Editing a minibinder against a helix-turn-helix protein

The starting design is a helical minibinder of 68 residues: MDDEEEYYNLIKEIVLDPAFEMVLAGVPPSIVKAFMKTAFKEGNFTGYTDKKIDKYVEAMLKKKKKRQ

Its target is a DNA-binding helix-turn-helix protein from metagenomes, or possibly one domain of it: MTDEVKITRQRGGNHHPLSVRLFILEHLESVGEDYIASMHRAFKDALDRVALEKGRRRRYHKPRYHSFEVKVNMLAREGLVEFTGREEESDRHQFDNWPVKPLRRYYRLK

Folding the sequences together gives this model.
Amino acid sequence: MTDEVKITRQRGGNHHPLSVRLFILEHLESVGEDYIASMHRAFKDALDRVALEKGRRRRYHKPRYHSFEVKVNMLAREGLVEFTGREEESDRHQFDNWPVKPLRRYYRLK
Amino acid sequence: MDDEEEYYNLIKEIVLDPAFEMVLAGVPPSIVKAFMKTAFKEGNFTGYTDKKIDKYVEAMLKKKKKRQ
């Protein structure tokens, strides 16, 4: 049971140590504005950096895009972030042949 | 998977693939547009305005003609 507690803590340690909400707020303070997919990538990179810094053998579990998107939308509903009015279609070449492209909608601290 | 690709795959799964299946089945364009408006809203995909949806349905109709 003692070893299972340590193993459970290691498995629970796969749950990331970073608050998604706090990350978004600090990230936007640092960069000014960003779109959700870019913030999601930056969060996942931050988790990998923390894992490396702590010498972990396994990477933290990362939220999927939709889970991360929900946090951005919640912050917007709470009045902590806002859509800047800047909207762009993605310019990635893999989307060139399809009329519907992902939208890059930029948010900033309110 | 790239984060923007993950986002796009959600749109494809929830909105685009079902909408195109409706187009192929001969569903009237007005009904396809209404479906897409609802599907974009329920999936929390913001910025997909009525004007964009009109354009998307037109593109799907062209794609149908090329296949048939």

The binder's first helix spans the site, with Asp3 near target His40, Glu4 paired with target Arg92 and Arg104, and Tyr7 against target Tyr65. Binder Leu16 and the third helix meet a largely nonpolar target loop containing Trp98, Pro99 and Val100. All structures and outcomes here come from computation, not experiment. Each round edits the best binder so far, called the working design.

What comes of Glu5→Lys, Ile11→Met and Leu16→Phe? The variant ranks lower and has no reliable predicted pose. Glu5 and Ile11 only graze the target, whereas Leu16 rests on target Trp98 and Val100. A rigid ring may fit poorly there, though the edits cannot be judged separately.

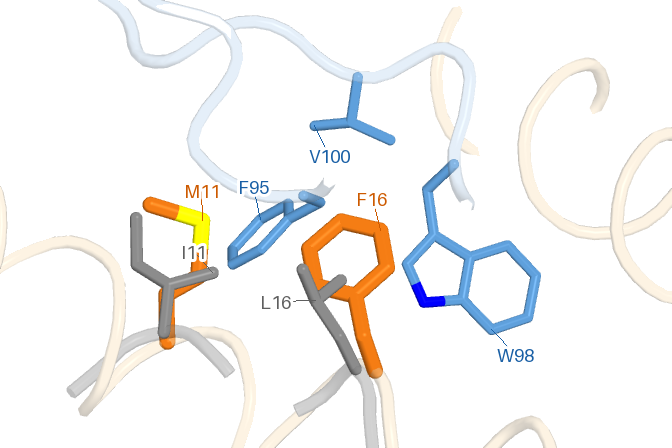
Leu16→Phe and Ile11→Met, with old side chains in gray, new ones in orange, and target Phe95, Trp98 and Val100 in blue. The close-ups each come from a single predicted structure, whose polar contacts are dashed; the text goes by what most predictions agree on, which may be fewer bonds.

How do Met1→Val and Tyr56→Asn fare? They rank far lower, and the binder cannot be placed with confidence. Met1 hardly reaches the target, but Tyr56, in the third helix, covers target Pro99 and Val100. A small, polar asparagine probably makes a poor partner for that nonpolar surface.

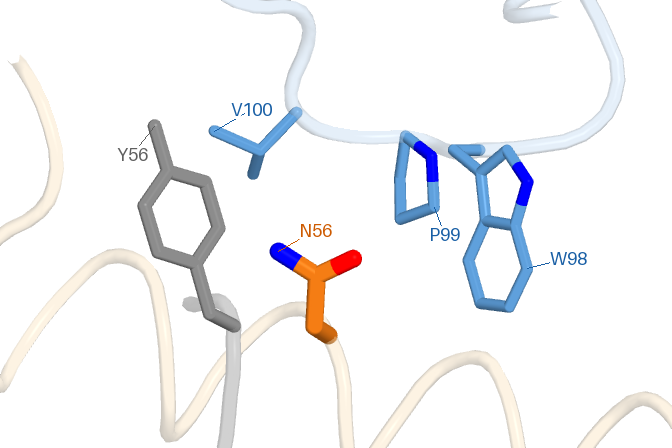
Tyr56→Asn beside target Trp98, Pro99 and Val100.

What about Glu4→Tyr and Glu6→Asp in the first helix? This pair ranks lower, with an uncertain pose. Tyrosine cannot reproduce Glu4's salt bridges to target Arg92 and Arg104, and aspartate may be too short to keep Glu6's hydrogen bond to the backbone of target Tyr65.

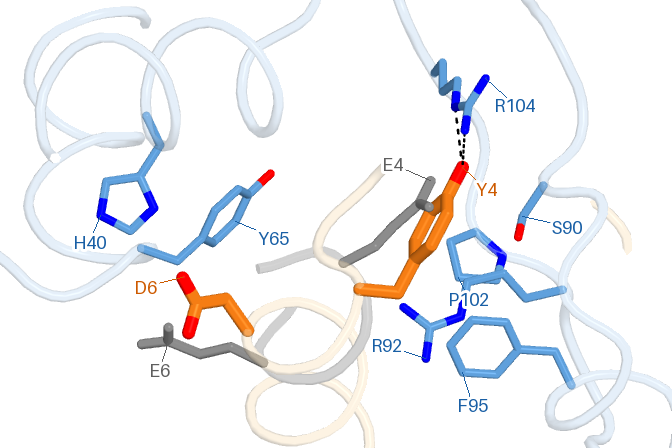
Glu4→Tyr and Glu6→Asp among target Tyr65, Ser90, Arg92 and Arg104.

Where do Tyr56→His and Ala59→Tyr leave the design? It ranks higher, and both edits enter the working design. His56 keeps the packing on target Pro99 and Val100, adds Trp98, and hydrogen-bonds to the Val100 backbone. Where Ala59 meets only target Pro99, Tyr59 also reaches Trp98. Fuller coverage of this loop plausibly helps, though neither edit is tested alone.

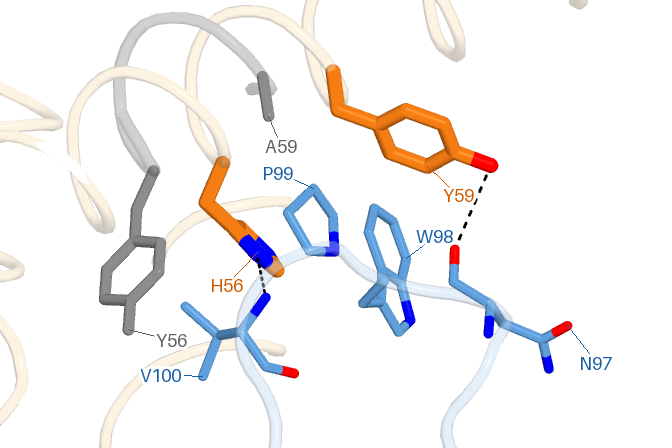
Tyr56→His and Ala59→Tyr along target Asn97, Trp98, Pro99 and Val100.

What follows from Tyr8→Ser, Asn44→Glu and Lys52→Arg? The result ranks higher and becomes the working design. Ser8 gives up tyrosine's contact with target Pro102, stays on Phe95 and hydrogen-bonds to Gln94. In the binder's loop, Asn44 scarcely meets the target, while Glu44 lies on target Val70, hydrogen-bonds to Asn73 and forms a salt bridge with Arg77.

Arg52 replaces a loosely engaged lysine, pairing with target Glu89 and bonding to the Lys101 backbone. The new charge pairs look favorable, but the whole binder also shifts, moving its Asp3 from target His40 toward Arg64 and Tyr65, so no single edit earns the credit.

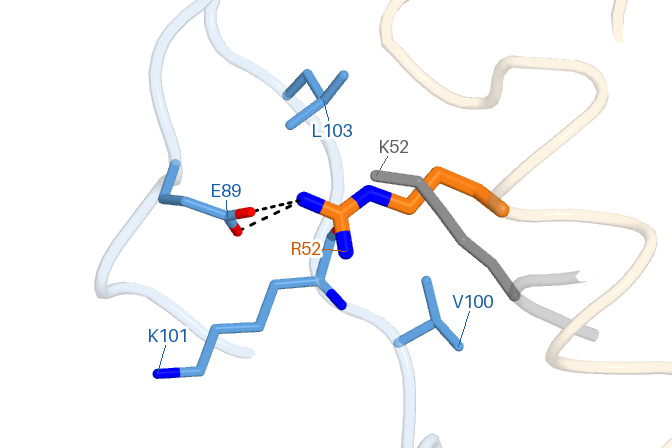
Lys52→Arg near target Glu89, Lys101 and Leu103.

How does the design respond to Leu10→Val and Leu16→Ala? It ranks far lower, and no dependable pose emerges. Leu10 only brushes target His66 at this stage, while Leu16 leans on target Trp98. Both edits trim nonpolar bulk from the first helix, which could cost packing against the target or within the binder.

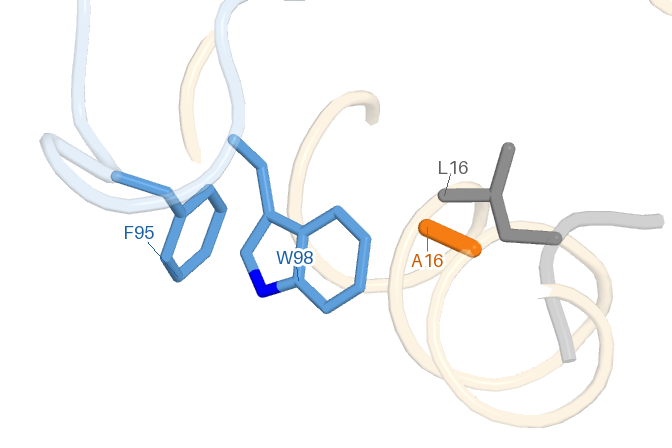
Leu16→Ala beside target Phe95 and Trp98.

What happens with Glu4→Asp, Ser8→Pro and Leu10→Ile? The variant ranks far lower, with its placement unresolved. Proline removes the hydroxyl of Ser8, a hydrogen-bond partner of target Gln94, and tends to disrupt helices. Shortening Glu4 may also strain its salt bridge to target Arg92, while Leu10 has little target contact to lose.

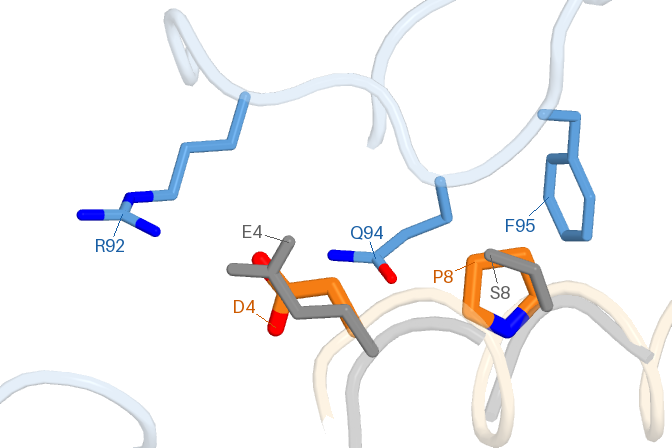
Ser8→Pro and Glu4→Asp, laid onto the earlier pose, with target Arg92, Gln94 and Phe95.

And Glu6→Ala, Ile11→Val and Gly47→Ser? Together they rank lower. Ser47 keeps glycine's backbone bond to target Leu103 and adds hydrogen bonds to Tyr65 and Glu69, while binder position 11 stays out of steady contact. Ala6, however, loses the salt bridge to target Arg64. That loss, or the loss of glycine's flexibility, may outweigh the added bonds.

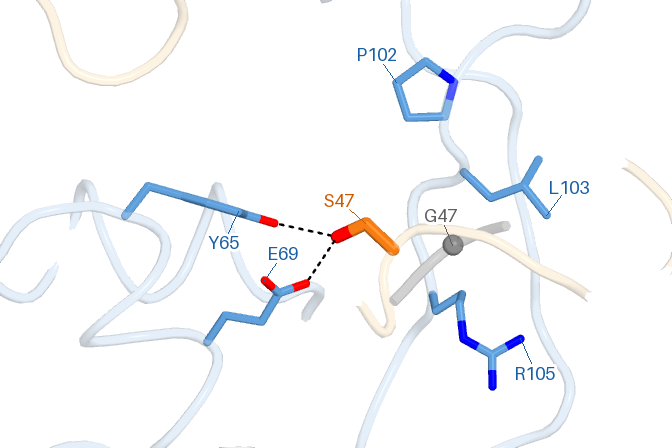
Gly47→Ser near target Tyr65, Glu69 and Leu103.

What do Met36→Pro and Glu44→Gly do? They rank far lower and leave the pose in doubt. Glycine removes the side chain that engages target Val70, Asn73 and Arg77. Met36 has no steady target contact, but proline there could distort the second helix, so either edit might be responsible.

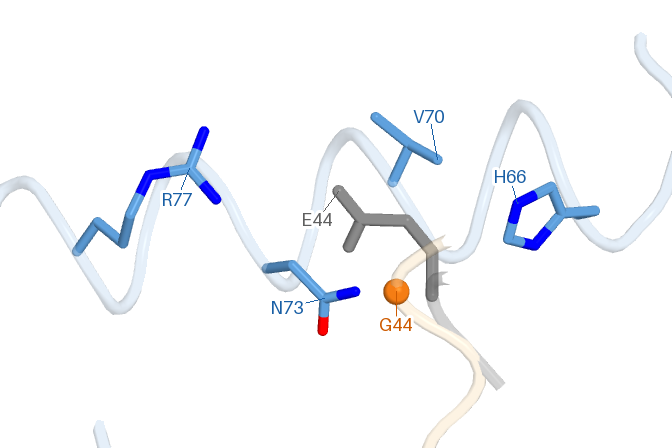
Glu44→Gly facing target Val70, Asn73 and Arg77.

How does a round of Lys12→Arg, Leu16→Ile and Phe45→Leu turn out? The design ranks far lower, without a trustworthy pose. Lys12 merely skims target Phe95, but Leu16 sits on target Trp98 and binder Phe45 on target His66. Each edit preserves chemical character, which suggests that side-chain shape matters somewhere in this set.

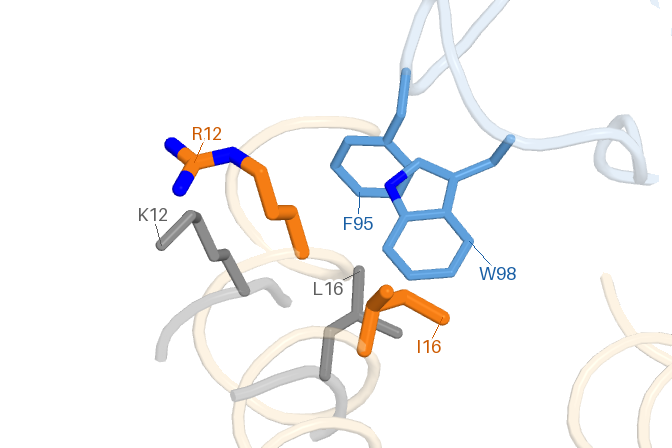
Leu16→Ile and Lys12→Arg beside target Phe95 and Trp98.

Where do Asp2→Val, Ser8→Thr and Tyr59→Phe land? They rank far lower, and the prediction settles on no firm arrangement. Asp2 is marginal to the interface. Phenylalanine lacks the hydroxyl with which Tyr59 probably bonds to the target Asn97 backbone, and branched threonine may suit the helix beside target Gln94 less well than serine.

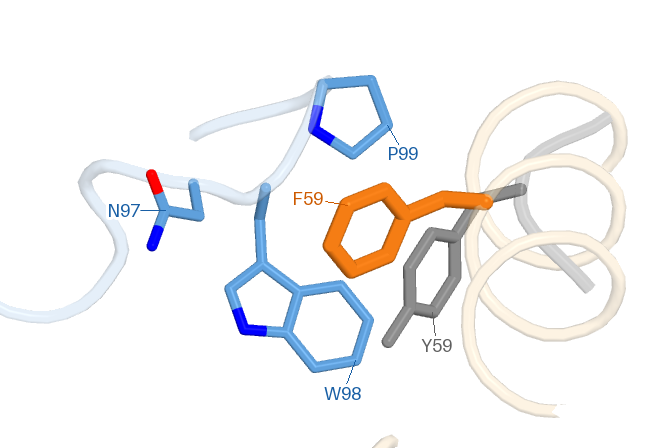
Tyr59→Phe next to target Asn97, Trp98 and Pro99.

What is the effect of Tyr7→Arg, Leu16→Tyr and Tyr59→Ala? The combination ranks far lower, with no convincing pose. Tyr7 lies against target Tyr65 and His66 and hydrogen-bonds to Glu69, while binder Leu16 and Tyr59 hold the target loop around Trp98. All these contacts are put at risk together, so the cause cannot be narrowed down.

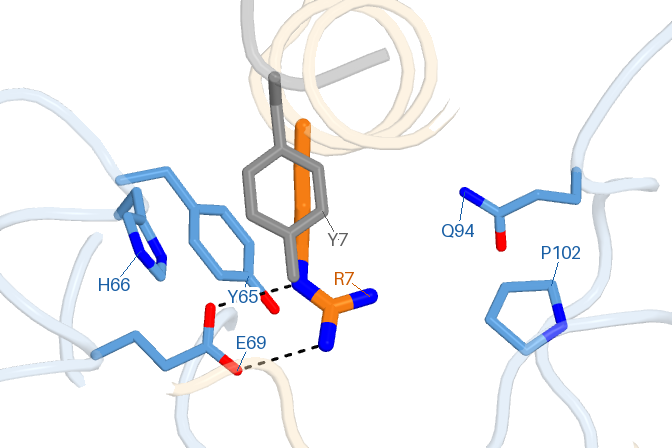
Tyr7→Arg among target Tyr65, His66 and Glu69.

What if Tyr48→Phe accompanies Tyr59→Ala? This variant also ranks far lower and cannot be positioned reliably. Tyr48, in the binder's loop, rests on target Trp98 and Pro102 and loses only its hydroxyl. Tyr59 loses the whole ring that covers target Asn97 and Pro99, making it the likelier cause, though an unproven one.

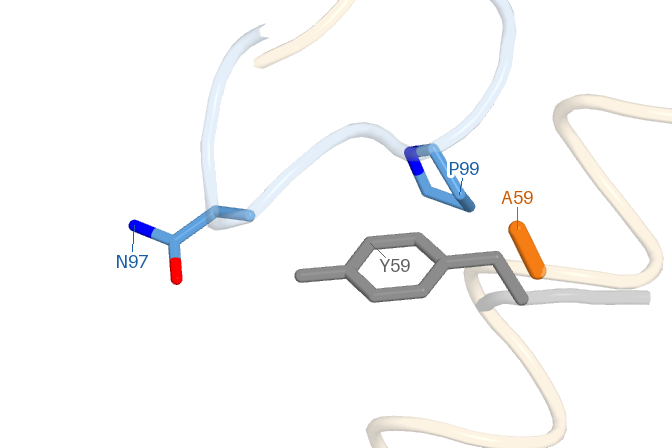
Tyr59→Ala beside target Asn97 and Pro99.

What does His56→Ile do alone? It ranks higher and is carried into the working design. In the current pose His56 rests only on target Trp98, whereas Ile56 also reaches Val100. A compact nonpolar side chain seems to suit this patch. The binder's loop adjusts too, as Tyr48 gains a hydrogen bond to target Gln94 and Gly47 loses its backbone bond to target Leu103.

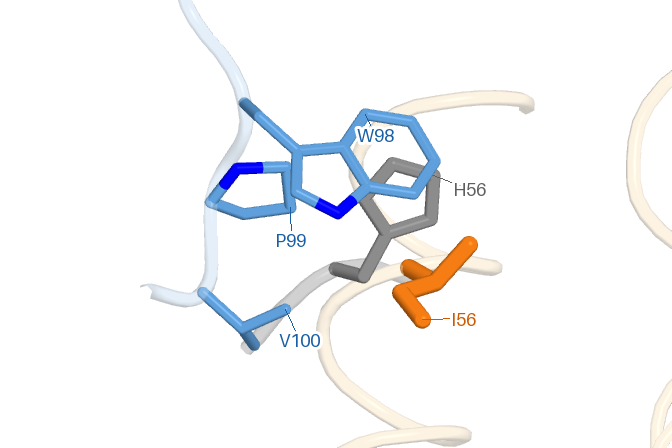
His56→Ile with target Trp98, Pro99 and Val100.

How do Tyr7→Gln, Ile56→Tyr and Tyr59→Ala compare? They rank far lower, and the binder shifts. Gln7 bonds to target Tyr65 but lacks tyrosine's contacts with target His66 and Glu69. Binder positions 56 and 59 both let go of target Trp98, and binder Ser8 loses its bond to target Gln94. Losses spread across the site probably add up.

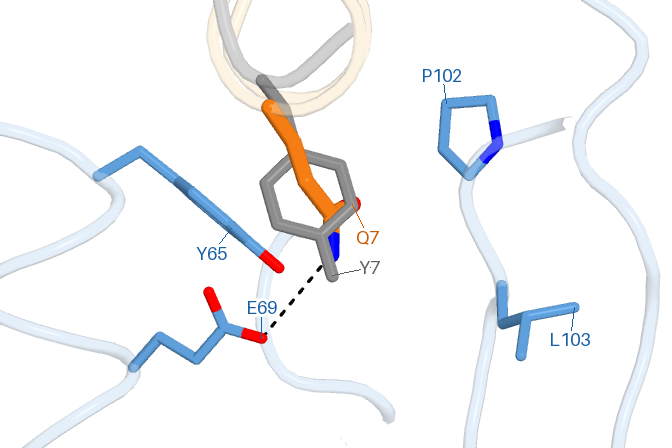
Tyr7→Gln, with the old binder laid onto the new pose, near target Tyr65, Glu69 and Pro102.

What results from Ile56→His and Arg67→Leu? The design ranks lower. His56 keeps target Trp98 but drops Val100, and binder Ser8 loses touch with target Gln94 and Phe95. Position 67 has no steady target contact either way, so the result agrees with the earlier preference for isoleucine over histidine.

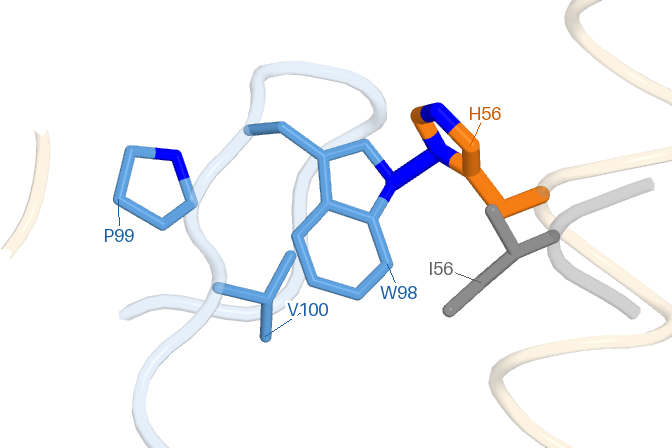
Ile56→His with target Trp98, Pro99 and Val100.

How does Glu4→Ile fare by itself? It ranks lower. Glu4 forms a salt bridge with target Arg92, while isoleucine finds no lasting partner. With no other edit involved, this is good reason to infer that an acidic side chain is useful here.

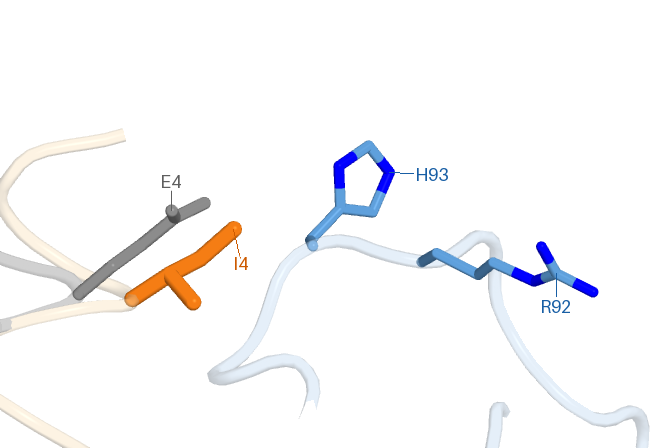
Glu4→Ile near target Arg92 and His93.

What about Glu44→Asp and Thr46→Asp in the binder's loop? The pair ranks lower. Asp44 retains the salt bridge to target Arg77 but loses the side-chain hydrogen bond to Asn73. Asp46 trades threonine's side-chain bond to target Glu69 for bonds to Arg105 and Tyr107. The contacts alone do not explain the drop, though placing an acid beside target Glu69 may carry a cost.

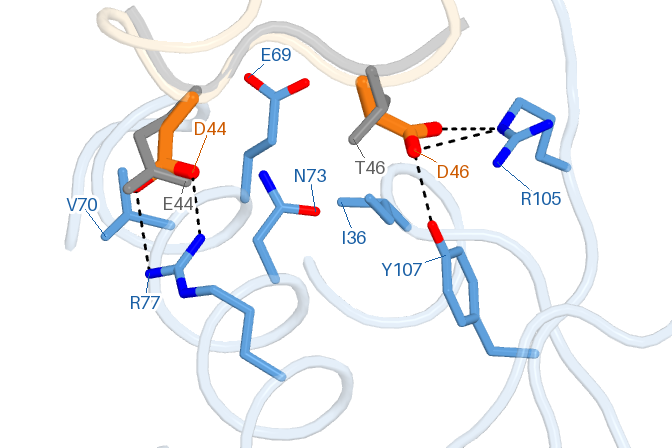
Thr46→Asp and Glu44→Asp among target Glu69, Asn73, Arg77, Arg105 and Tyr107.

Where do Ser8→Asn, Thr46→Ser and Ile56→Trp take the design? It ranks far lower. Asn8 still engages target Gln94 and Phe95, binder Trp56 still meets target Trp98 and Val100, and binder Ser46 keeps its hydrogen bonds to target Glu69 while losing the packing. Such modest contact changes do not account for so large a fall.

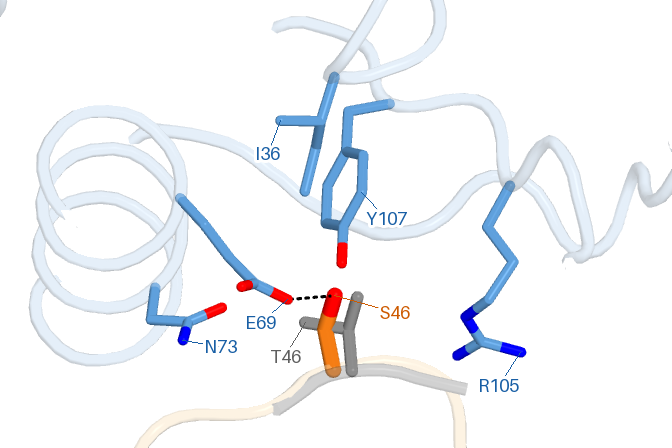
Thr46→Ser near target Ile36, Glu69 and Asn73.

The best design overall carries Tyr8→Ser, Asn44→Glu, Lys52→Arg, Tyr56→Ile (by way of histidine) and Ala59→Tyr. It ranks far higher than the start and has a confidently predicted interface. Its sequence is: MDDEEEYSNLIKEIVLDPAFEMVLAGVPPSIVKAFMKTAFKEGEFTGYTDKRIDKIVEYMLKKKKKRQ

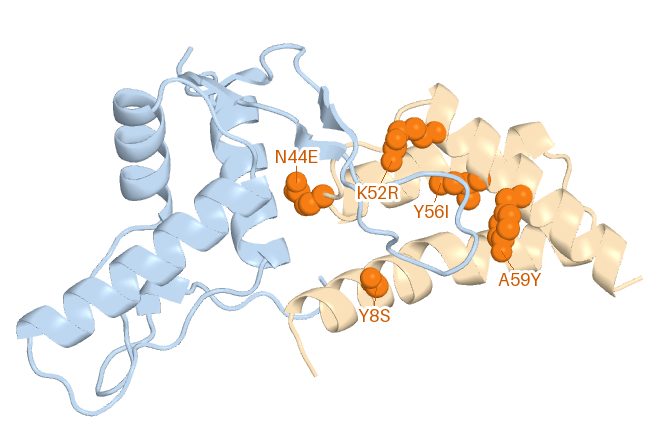
The final complex, with the target in pale blue, the binder in pale orange and side chains that differ from the start as orange spheres.

The predictions favor a binder that covers the target's Phe95, Trp98, Pro99 and Val100 with well-fitted nonpolar surfaces: leucine at binder position 16, isoleucine at 56 and tyrosine at 59. Against the target helix bearing Tyr65, His66 and Glu69, they favor aromatic side chains at binder positions 7 and 45 and threonine at 46. Polar partners complete the interface, with binder Glu4, Glu6 and Glu44 facing target Arg92, Arg64 and Arg77 respectively, a small Ser8 bonding to target Gln94, and binder Arg52 reaching the target Lys101 backbone.

Only positions 4 and 56 are tested by single edits, so the other preferences are more tentative. The predictions disfavor variants that put proline in a helix, remove or shorten those glutamates, reshape Leu16, or strip the rings from Tyr7 and Tyr59.